Researcher: The target is a DUF6197 family protein from Streptomyces.

Target sequence: MNEKNLPDRVARDFVHDVEVYVTGMSPPPAGDPMRTVPPLVEEAHELALIRHGKEWLAWGSSGMPLTGEQIAGHVETAAQVLHADGWNPSDTAQRGIRDALVSAEILEGQRFTQDTRWVIEHILNLLIRASTGAPSAFYETWDMHPSRTVGEVYTILAAAAAYARRYGLADAAQPRA

Starting binder, the first baseline: MSERLTEEEIERFSKLSPEEVAALLRRGLKSEDAIEIAERKFGGNLARTVAFLRQIIPYLRAA

Modelled complex:
């Protein structure tokens, strides 16, 4: 019975998962706010541990160690850029989350780098998966949705900073100025 | 714990057609990985990613 129905079940499960993905990349209904930051951060970390070791935030692609404060500072500076310049992720305006992360690297290039941005991008994808139930996420796709609100953007950026401080290197090491 | 594709495997499989991804799904590829393959193929462009994912469905339903 089950084996004769396997192709139909695979197709139904895949169709369902595609629809969850499409729904998850859309803003929630007006009366259904995004979950609060601490449970979101905790769930995102559980998702991270499926593919990464516990210290996955500590190593940038260059091999230089990263601190939680360095990573958090980068995403918080990006949020300040979006606040100052106005958030508009359209292809023409190009003032979305990634653009703000890159602008932050320009502003403080000794502290904020491609390494810290790469880690932040992965944190954002994890947070979006945690917040939506989607089986996969790409934060730029989420950011560009026509109905996305800037409130949602600021919430996910705040959650990324909280994630970095909680699970990054947070011991006595000081970020370099 | 379910087996997920590595980043190298996702990149390699990002070149596959919808029919080839359907064949992998019938052989146990996870939906999460199929979606990630499509996202990598189109650089996260939602419309193209969703269009590709929906092109897979007829191949899954074919006998």
């Amino acid at each position: 019975m089950n084996e004769k129905n396997l192709p139909d079940r695979v197709a139904r499960d895949f169709v369902h998962d595609v629809e969850v993905y499409v729904t998850g990349m859309s803003p929630p209904p007006a009366g259904d706010p995004m979950r609060t930051v601490p449970p979101l951060v905790e769930e995102a970390h559980e998702l991270a541990l499926i593919r990464h070791g516990k210290e996955w935030l500590a190593w940038g692609s260059s091999g230089m160690p990263l601190t939680g404060e360095q990573i958090a500072g980068h995403v918080e500076t990006a949020a300040q850029v979006l606040h100052a310049d106005g958030w508009n992720p359209s292809d023409t305006a190009q003032r979305g989350i990634r653009d703000a992360l890159v602008s932050a690297e320009i502003l403080e290039g000794q502290r904020f780098t491609q390494d810290t941005r790469w880690v932040i991008e992965h944190i954002l994808n994890l947070l979006i998966r945690a917040s939506t139930g989607a089986p996969s996420a790409f934060y730029e796709t989420w950011d560009m949705h026509p109905s996305r609100t800037v409130g949602e953007v600021y919430t996910i950026l705040a959650a990324a900073a909280a994630y970095a401080r909680r699970y990054g290197l947070a011991d006595a090491a000081q970020p370099r100025a | 714990m379910s087996e997920r594709l590595t980043e190298e495997e996702i990149e390699r499989f990002s070149k596959l057609s919808p029919e080839e991804v359907a064949a992998l799904l019938r052989r146990g590829l996870k939906s999460e990985d199929a979606i990630e393959i499509a996202e990598r193929k189109f650089g996260g462009n939602l419309a193209r990613t969703v269009a590709f994912l929906r092109q897979i469905i007829p191949y899954l339903r074919a006998a």

Structures and binding effects here are all computed, and they may be wrong.

The first mutant combines L5T, E7K and E39M. In the binder's first loop, L5 makes a backbone hydrogen bond to the target's R51. E7, on helix 1, only grazes R51. E39, on helix 3, hydrogen-bonds to Y21 and S136 and also contacts F138. What happens?

Modeller: The mutant is predicted to bind more weakly, so the baseline stands. The model finds no reliable placement for it, so no new contacts can be read. E39M removes a charged, hydrogen-bonding side chain and E7K puts a positive charge near R51; either might hurt, but the three changes can't be separated.

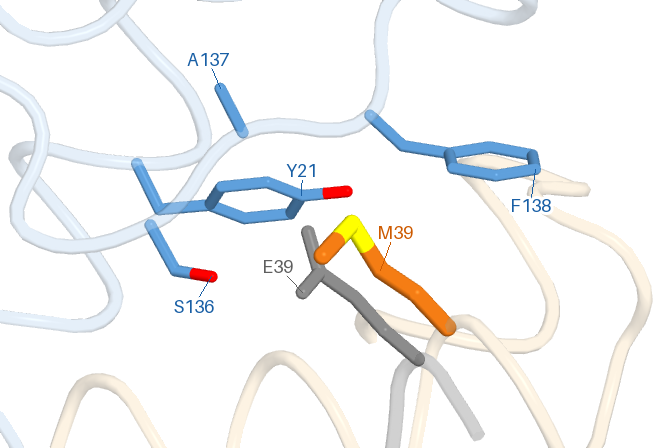
The E39M change, with the old side chain in gray, the new one in orange and target residues Y21, S136, A137 and F138 in blue. In every panel, a dashed line is a polar contact in that particular model; the text follows the consensus of the predictions, so the two can differ.

Researcher: Next come L25P, A34G and I57H together. L25 on helix 2 rests against the target's F14, A34 on helix 3 lightly meets F14, and I57 on helix 4 contacts F14 and V15.

Modeller: Weaker binding is predicted again, and the baseline is unchanged. The placement is too uncertain to show new contacts. Proline and glycine both tend to disturb helices, and histidine is more polar than isoleucine, so any of the three could contribute.

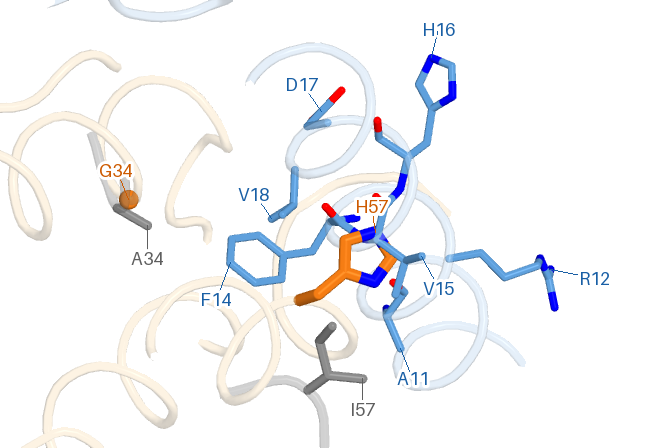
The I57H and A34G changes, laid onto the earlier design's pose, near target residues A11, R12, F14, V15, H16, D17 and V18.

Researcher: Now a single change, E32S. E32 sits on helix 3 and touches the target's P135. Does the smaller side chain matter?

Modeller: Hardly: predicted binding is about the same, and the baseline keeps E32. S32 still touches P135. Proline offers no charge for glutamate to pair with, which may be why losing the acid costs little here.

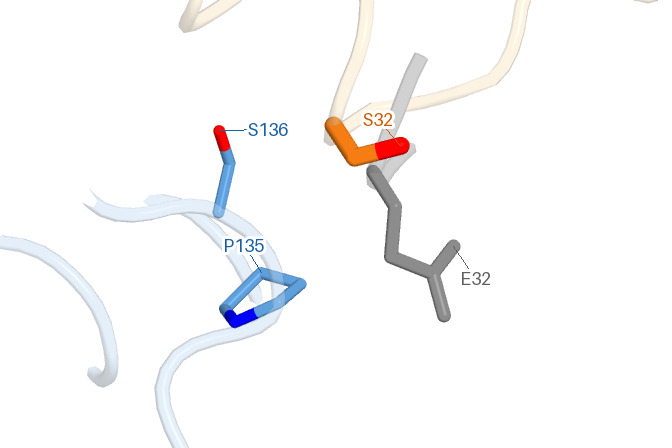
The E32S change beside target residues P135 and S136.

Researcher: What about E39D, alone? In the baseline, E39 bonds to Y21 and S136 and lies against Y21 and F138.

Modeller: This mutant is also predicted to bind about as tightly as the baseline, which again stays. D39 keeps its contact with F138 but loses the hydrogen bonds, while E36 picks up F138, and T49 and L53 lose Y21. Aspartate keeps the negative charge on a shorter side chain, which perhaps explains both the lost reach and the small net effect.

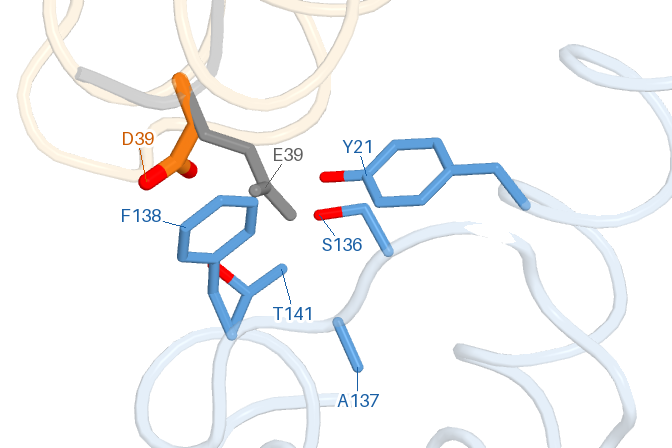
The E39D change near target residues Y21, S136, A137, F138 and T141.

Researcher: The next mutant is L46Y. L46, near the start of helix 4, contacts the target's Y21 and T141. How does tyrosine fare in its place?

Modeller: It is predicted to bind far more tightly, and Y46 enters the baseline. Y46 reaches M25, T141, H145 and P146, though it gives up Y21. E39 gains A137 and a hydrogen bond to T141, while losing its bond to S136; L5 loses its backbone bond to R51. A likely reason is that the larger, aromatic side chain covers more of this mixed surface than leucine can.

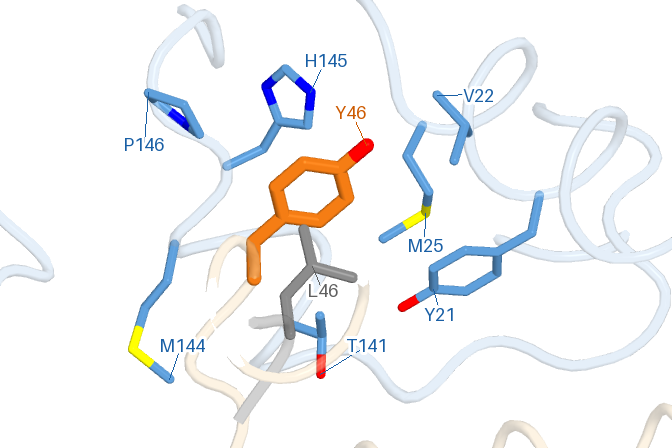
The L46Y change near target residues Y21, V22, M25, T141, M144, H145 and P146.

Researcher: On that baseline, take L25M, E36H and E39S together. L25 meets F14, and E36, on helix 3, only brushes S136. E39 now bonds to Y21, T141 and the backbone of F138, and contacts A137 as well.

Modeller: The mutant is predicted to bind far more weakly, so none of these changes is kept. M25 still meets F14, and H36 gains F138. S39 keeps F138 and the bond to T141 but loses Y21 and A137. Elsewhere, S31 gains F14, E32 loses P135 and T49 loses Y21. The short, uncharged serine may be part of the problem, but the other two changes could share the blame.

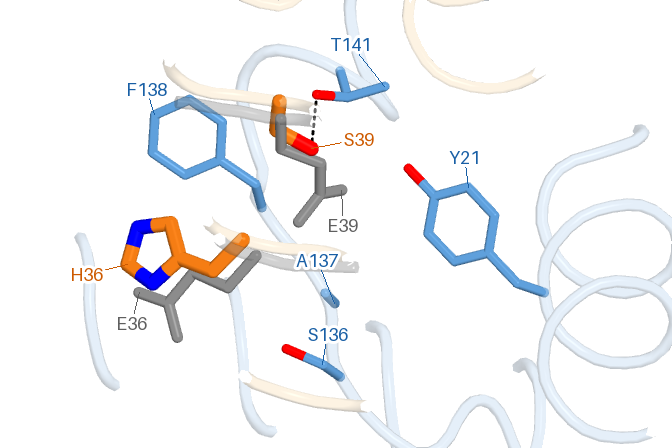
The E39S and E36H changes near target residues Y21, S136, A137, F138 and T141.

Researcher: Another triple: R40M, G44N and I56W. R40, on helix 3, comes lightly near F138. G44, in the loop before helix 4, sits close to F138, E140, T141 and M144. I56, on helix 4, rests on F14.

Modeller: Far weaker binding is predicted, and the baseline holds. No dependable pose emerges. Two of the changes add bulk, at G44 and at I56, and crowding is a plausible cause, but nothing here isolates either one.

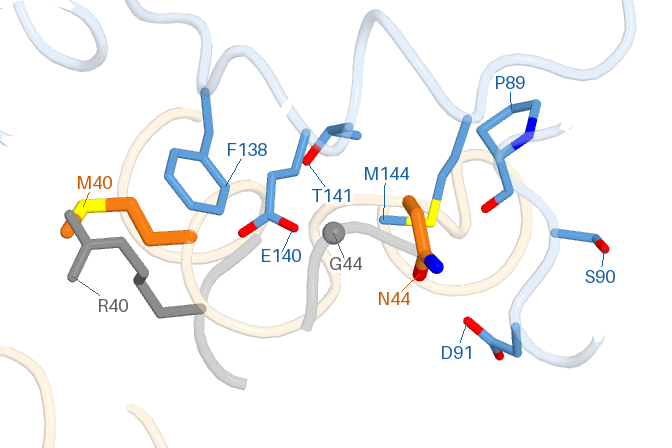
The G44N and R40M changes, laid onto the earlier design's pose, near target residues P89, S90, D91, F138, E140, T141 and M144.

Researcher: G44 changes again in the next mutant, this time to methionine, with I35Q and L53N. I35 on helix 3 touches Y21 and P135, and L53 on helix 4 touches F14, V18 and Y21.

Modeller: This one, too, is predicted to bind far more weakly and is set aside. Its pose is unreliable. I35Q and L53N both put polar groups where nonpolar side chains meet a largely greasy patch, a likely penalty, though G44M may add its own.

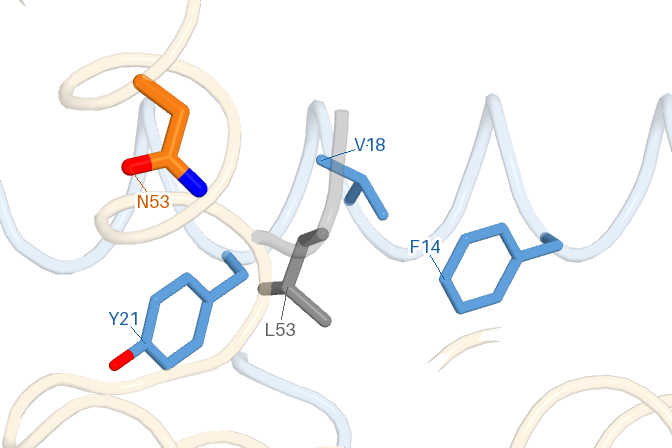
The L53N change, laid onto the earlier design's pose, near target residues F14, V18 and Y21.

Researcher: Consider F42E alone. F42 is at the end of helix 3 and has no lasting contact with the target. Can it be swapped freely?

Modeller: Apparently not. The mutant is predicted to bind far more weakly, and F42 stays in the baseline. E42 doesn't contact the target either, so the interface contacts don't explain the drop. Perhaps the nonpolar phenylalanine supports the binder's own fold, where a charge would be unwelcome.

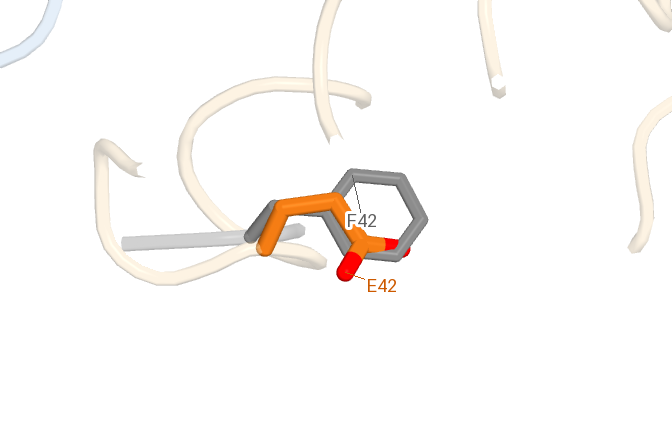
The F42E change, with no target residue close enough to be drawn.

Researcher: E32S returns, now in a baseline that carries Y46. Here E32 touches both P135 and S136.

Modeller: This time the same change is predicted to bind far more weakly, and E32 remains. The model can't place the mutant with confidence, so the contacts don't say why the result differs from the earlier one. Position 32 is best treated as unsettled.

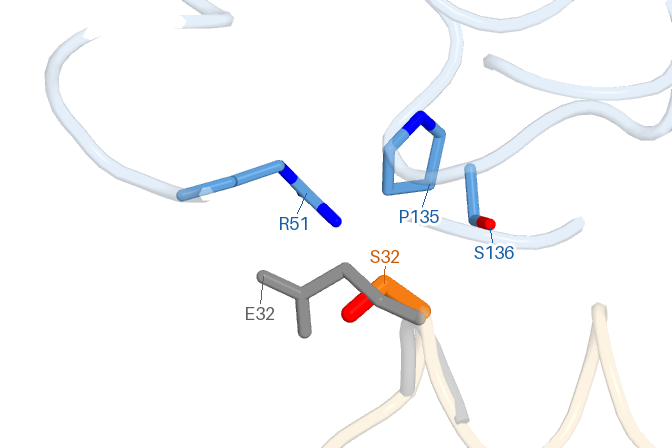
The E32S change, laid onto the earlier design's pose, near target residues R51, P135 and S136.

Researcher: Next, R4D, T49Y and R61N together. R4, in the first loop, lies near two like charges, R51 and R129. T49 on helix 4 contacts Y21, and R61, late in the same helix, lightly meets A11 and V15.

Modeller: Predicted binding is far weaker, and the baseline doesn't move. With no trustworthy pose, new contacts are unknown. On charge alone, R4D looks favorable beside two arginines, so the fault may lie with another change, but this mutant can't show which.

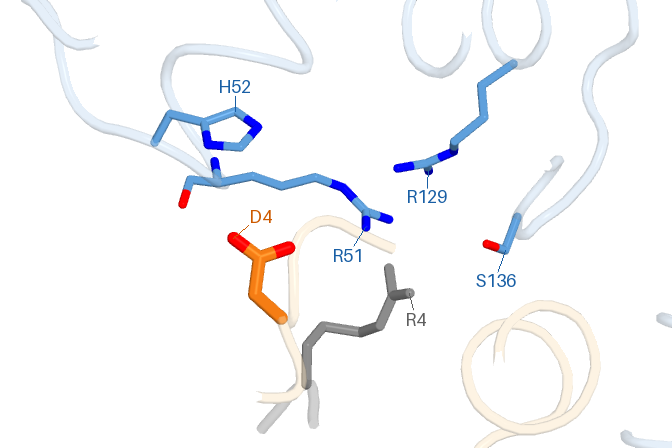
The R4D change, laid onto the earlier design's pose, near target residues R51, H52, R129 and S136.

Researcher: Now R27E, G43R and A47E. R27 on helix 2 and A47 on helix 4 have no lasting target contact, and G43, in the loop, only skims M144.

Modeller: The mutant is predicted to bind more tightly, so E27, R43 and E47 join Y46 in the baseline. The contacts hardly change: R43 still skims M144, and E47 comes lightly near P146. They don't account for the gain, and no single change can claim it.

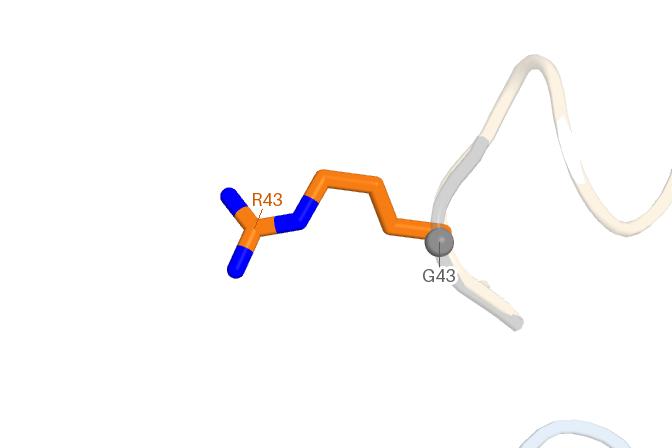
The G43R change, with no target residue close enough to be drawn.

Researcher: G44Q comes next, by itself. G44 still lies near F138, E140, T141 and M144.

Modeller: It is predicted to bind far more weakly, and the glycine stays. The pose is again unreliable. Since glycine has no side chain, added bulk in this close spot is the probable trouble, which also fits the two earlier mutants that replaced G44.

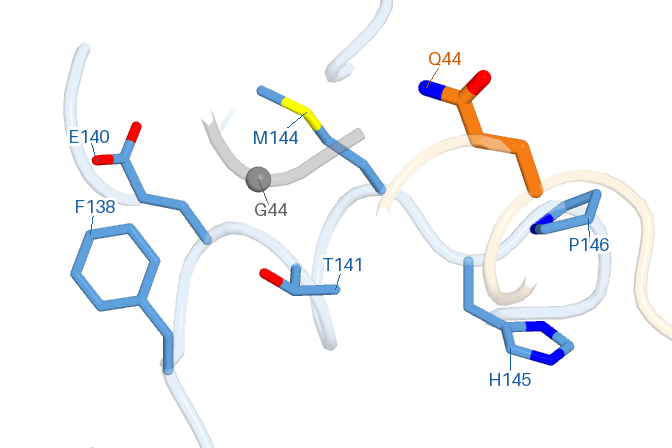
The G44Q change, laid onto the earlier design's pose, near target residues F138, E140, T141, M144, H145 and P146.

Researcher: And T49R alone, where T49 contacts Y21?

Modeller: That change is predicted to bind far more weakly, so T49 is retained. The whole pose shifts, R49 only grazes Y21, R4 moves away from R51, and both E32 and I35 lose P135. Arginine is much larger than threonine, and may simply not fit here.

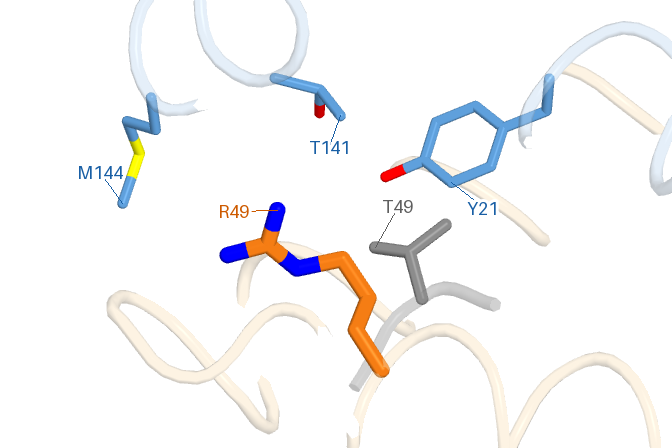
The T49R change near target residues Y21, T141 and M144.

Researcher: The next mutant joins R4Y, N45E and V50Y. R4 lies against R51 despite the like charge, N45 in the loop lightly touches M144, and V50 on helix 4 contacts V22.

Modeller: Far weaker binding is predicted, and the baseline is kept. Yet Y4 hydrogen-bonds to R51, and Y50 reaches V18 as well as V22. Against that, E45 loses M144, I35 loses P135, and E39 loses A137 and its bond to the F138 backbone. Those losses may outweigh the gains; which change causes them is unclear.

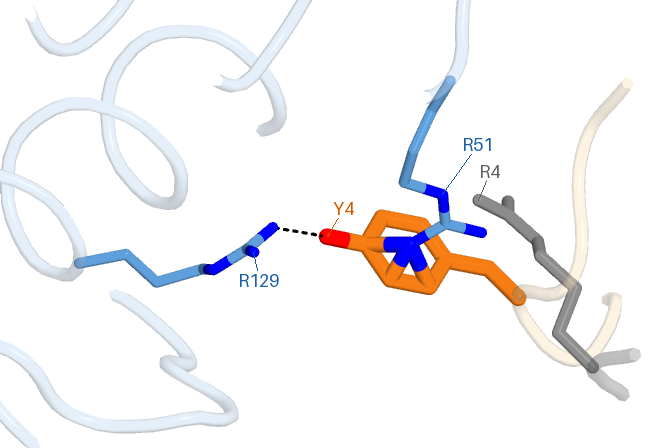
The R4Y change, with the old binder laid onto the new pose, near target residues R51 and R129.

Researcher: What of L60W? L60, near the end of helix 4, rests on A11 and F14.

Modeller: The mutant is predicted to bind far more weakly, and L60 stays. W60 holds no lasting contact with the target. Tryptophan is probably too large for the space leucine fills.

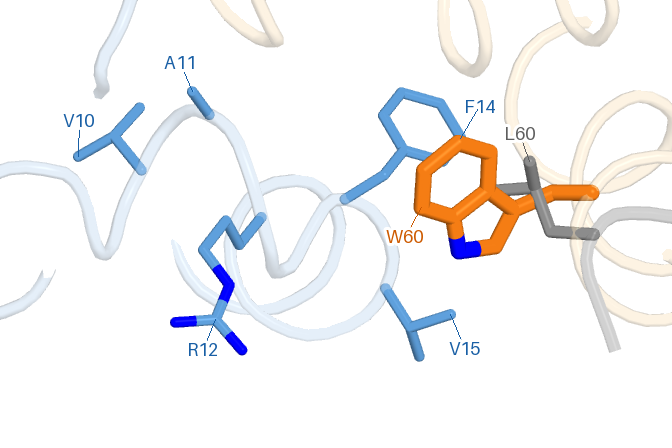
The L60W change near target residues V10, A11, R12, F14 and V15.

Researcher: M1Y, S31F and E32M make up another mutant. M1 has no lasting target contact, S31 at the start of helix 3 hydrogen-bonds to D17, and E32 touches P135.

Modeller: It is predicted to bind far more weakly, leaving the baseline as it is. F31 touches D13, F14 and D17, M32 touches P135 and S136, and N45 gains a hydrogen bond to D91. Swapping a polar serine for a greasy ring beside acidic residues is a likely cost, but the changes come together.

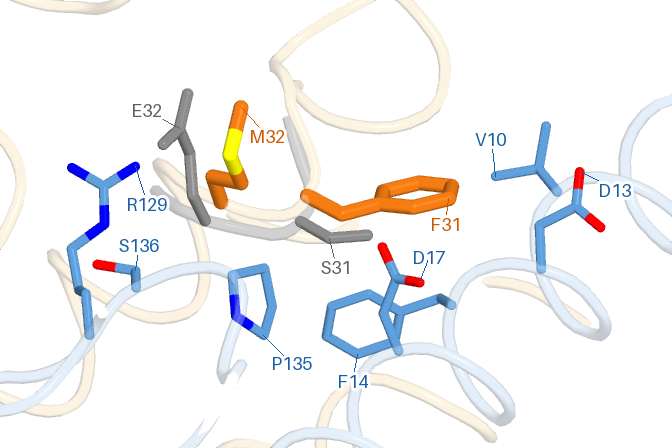
The S31F and E32M changes near target residues V10, D13, F14, D17, R129, P135 and S136.

Researcher: Which design stands at the end?

Modeller: The baseline with L46Y, R27E, G43R and A47E, predicted to bind far more tightly than the starting binder.

Final design: MSERLTEEEIERFSKLSPEEVAALLREGLKSEDAIEIAERKFRGNYERTVAFLRQIIPYLRAA

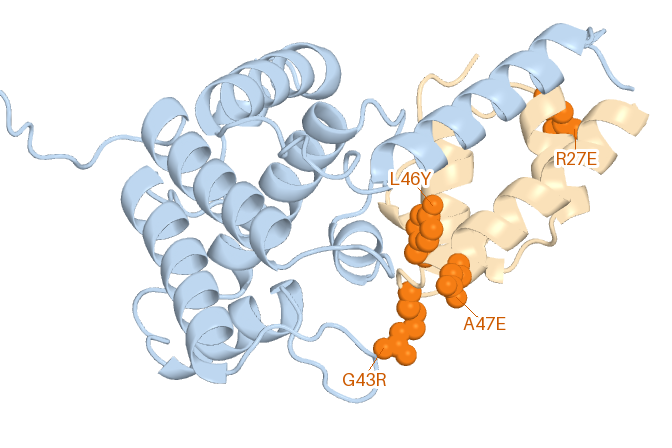
The whole final complex, with the target in pale blue, the binder in pale orange and the side chains that differ from the start as orange spheres.

Researcher: So what does this target want from a binder?

Modeller: The predictions favor a nonpolar face on the binder: L25, L53, I56, I57 and L60 around the target's F14, with I35 and V50 reaching Y21, P135 and V22. L60W alone argues against extra bulk at 60; the others are tested only in groups. Position 46 favors a tyrosine, which spans M25, T141, H145 and P146. Position 39 favors an acid that can hydrogen-bond: aspartate roughly holds level, while methionine and serine appear only in weaker groups. Keep glycine at 44 and a small residue at 49, where arginine alone does badly. S31 suits D17, and R54 forms a salt bridge with E19, though the first is tested only in a group and the second not at all. Leave F42 nonpolar even though it misses the target. Position 32 stays open, and the gain from E27, R43 and E47 belongs to the three together.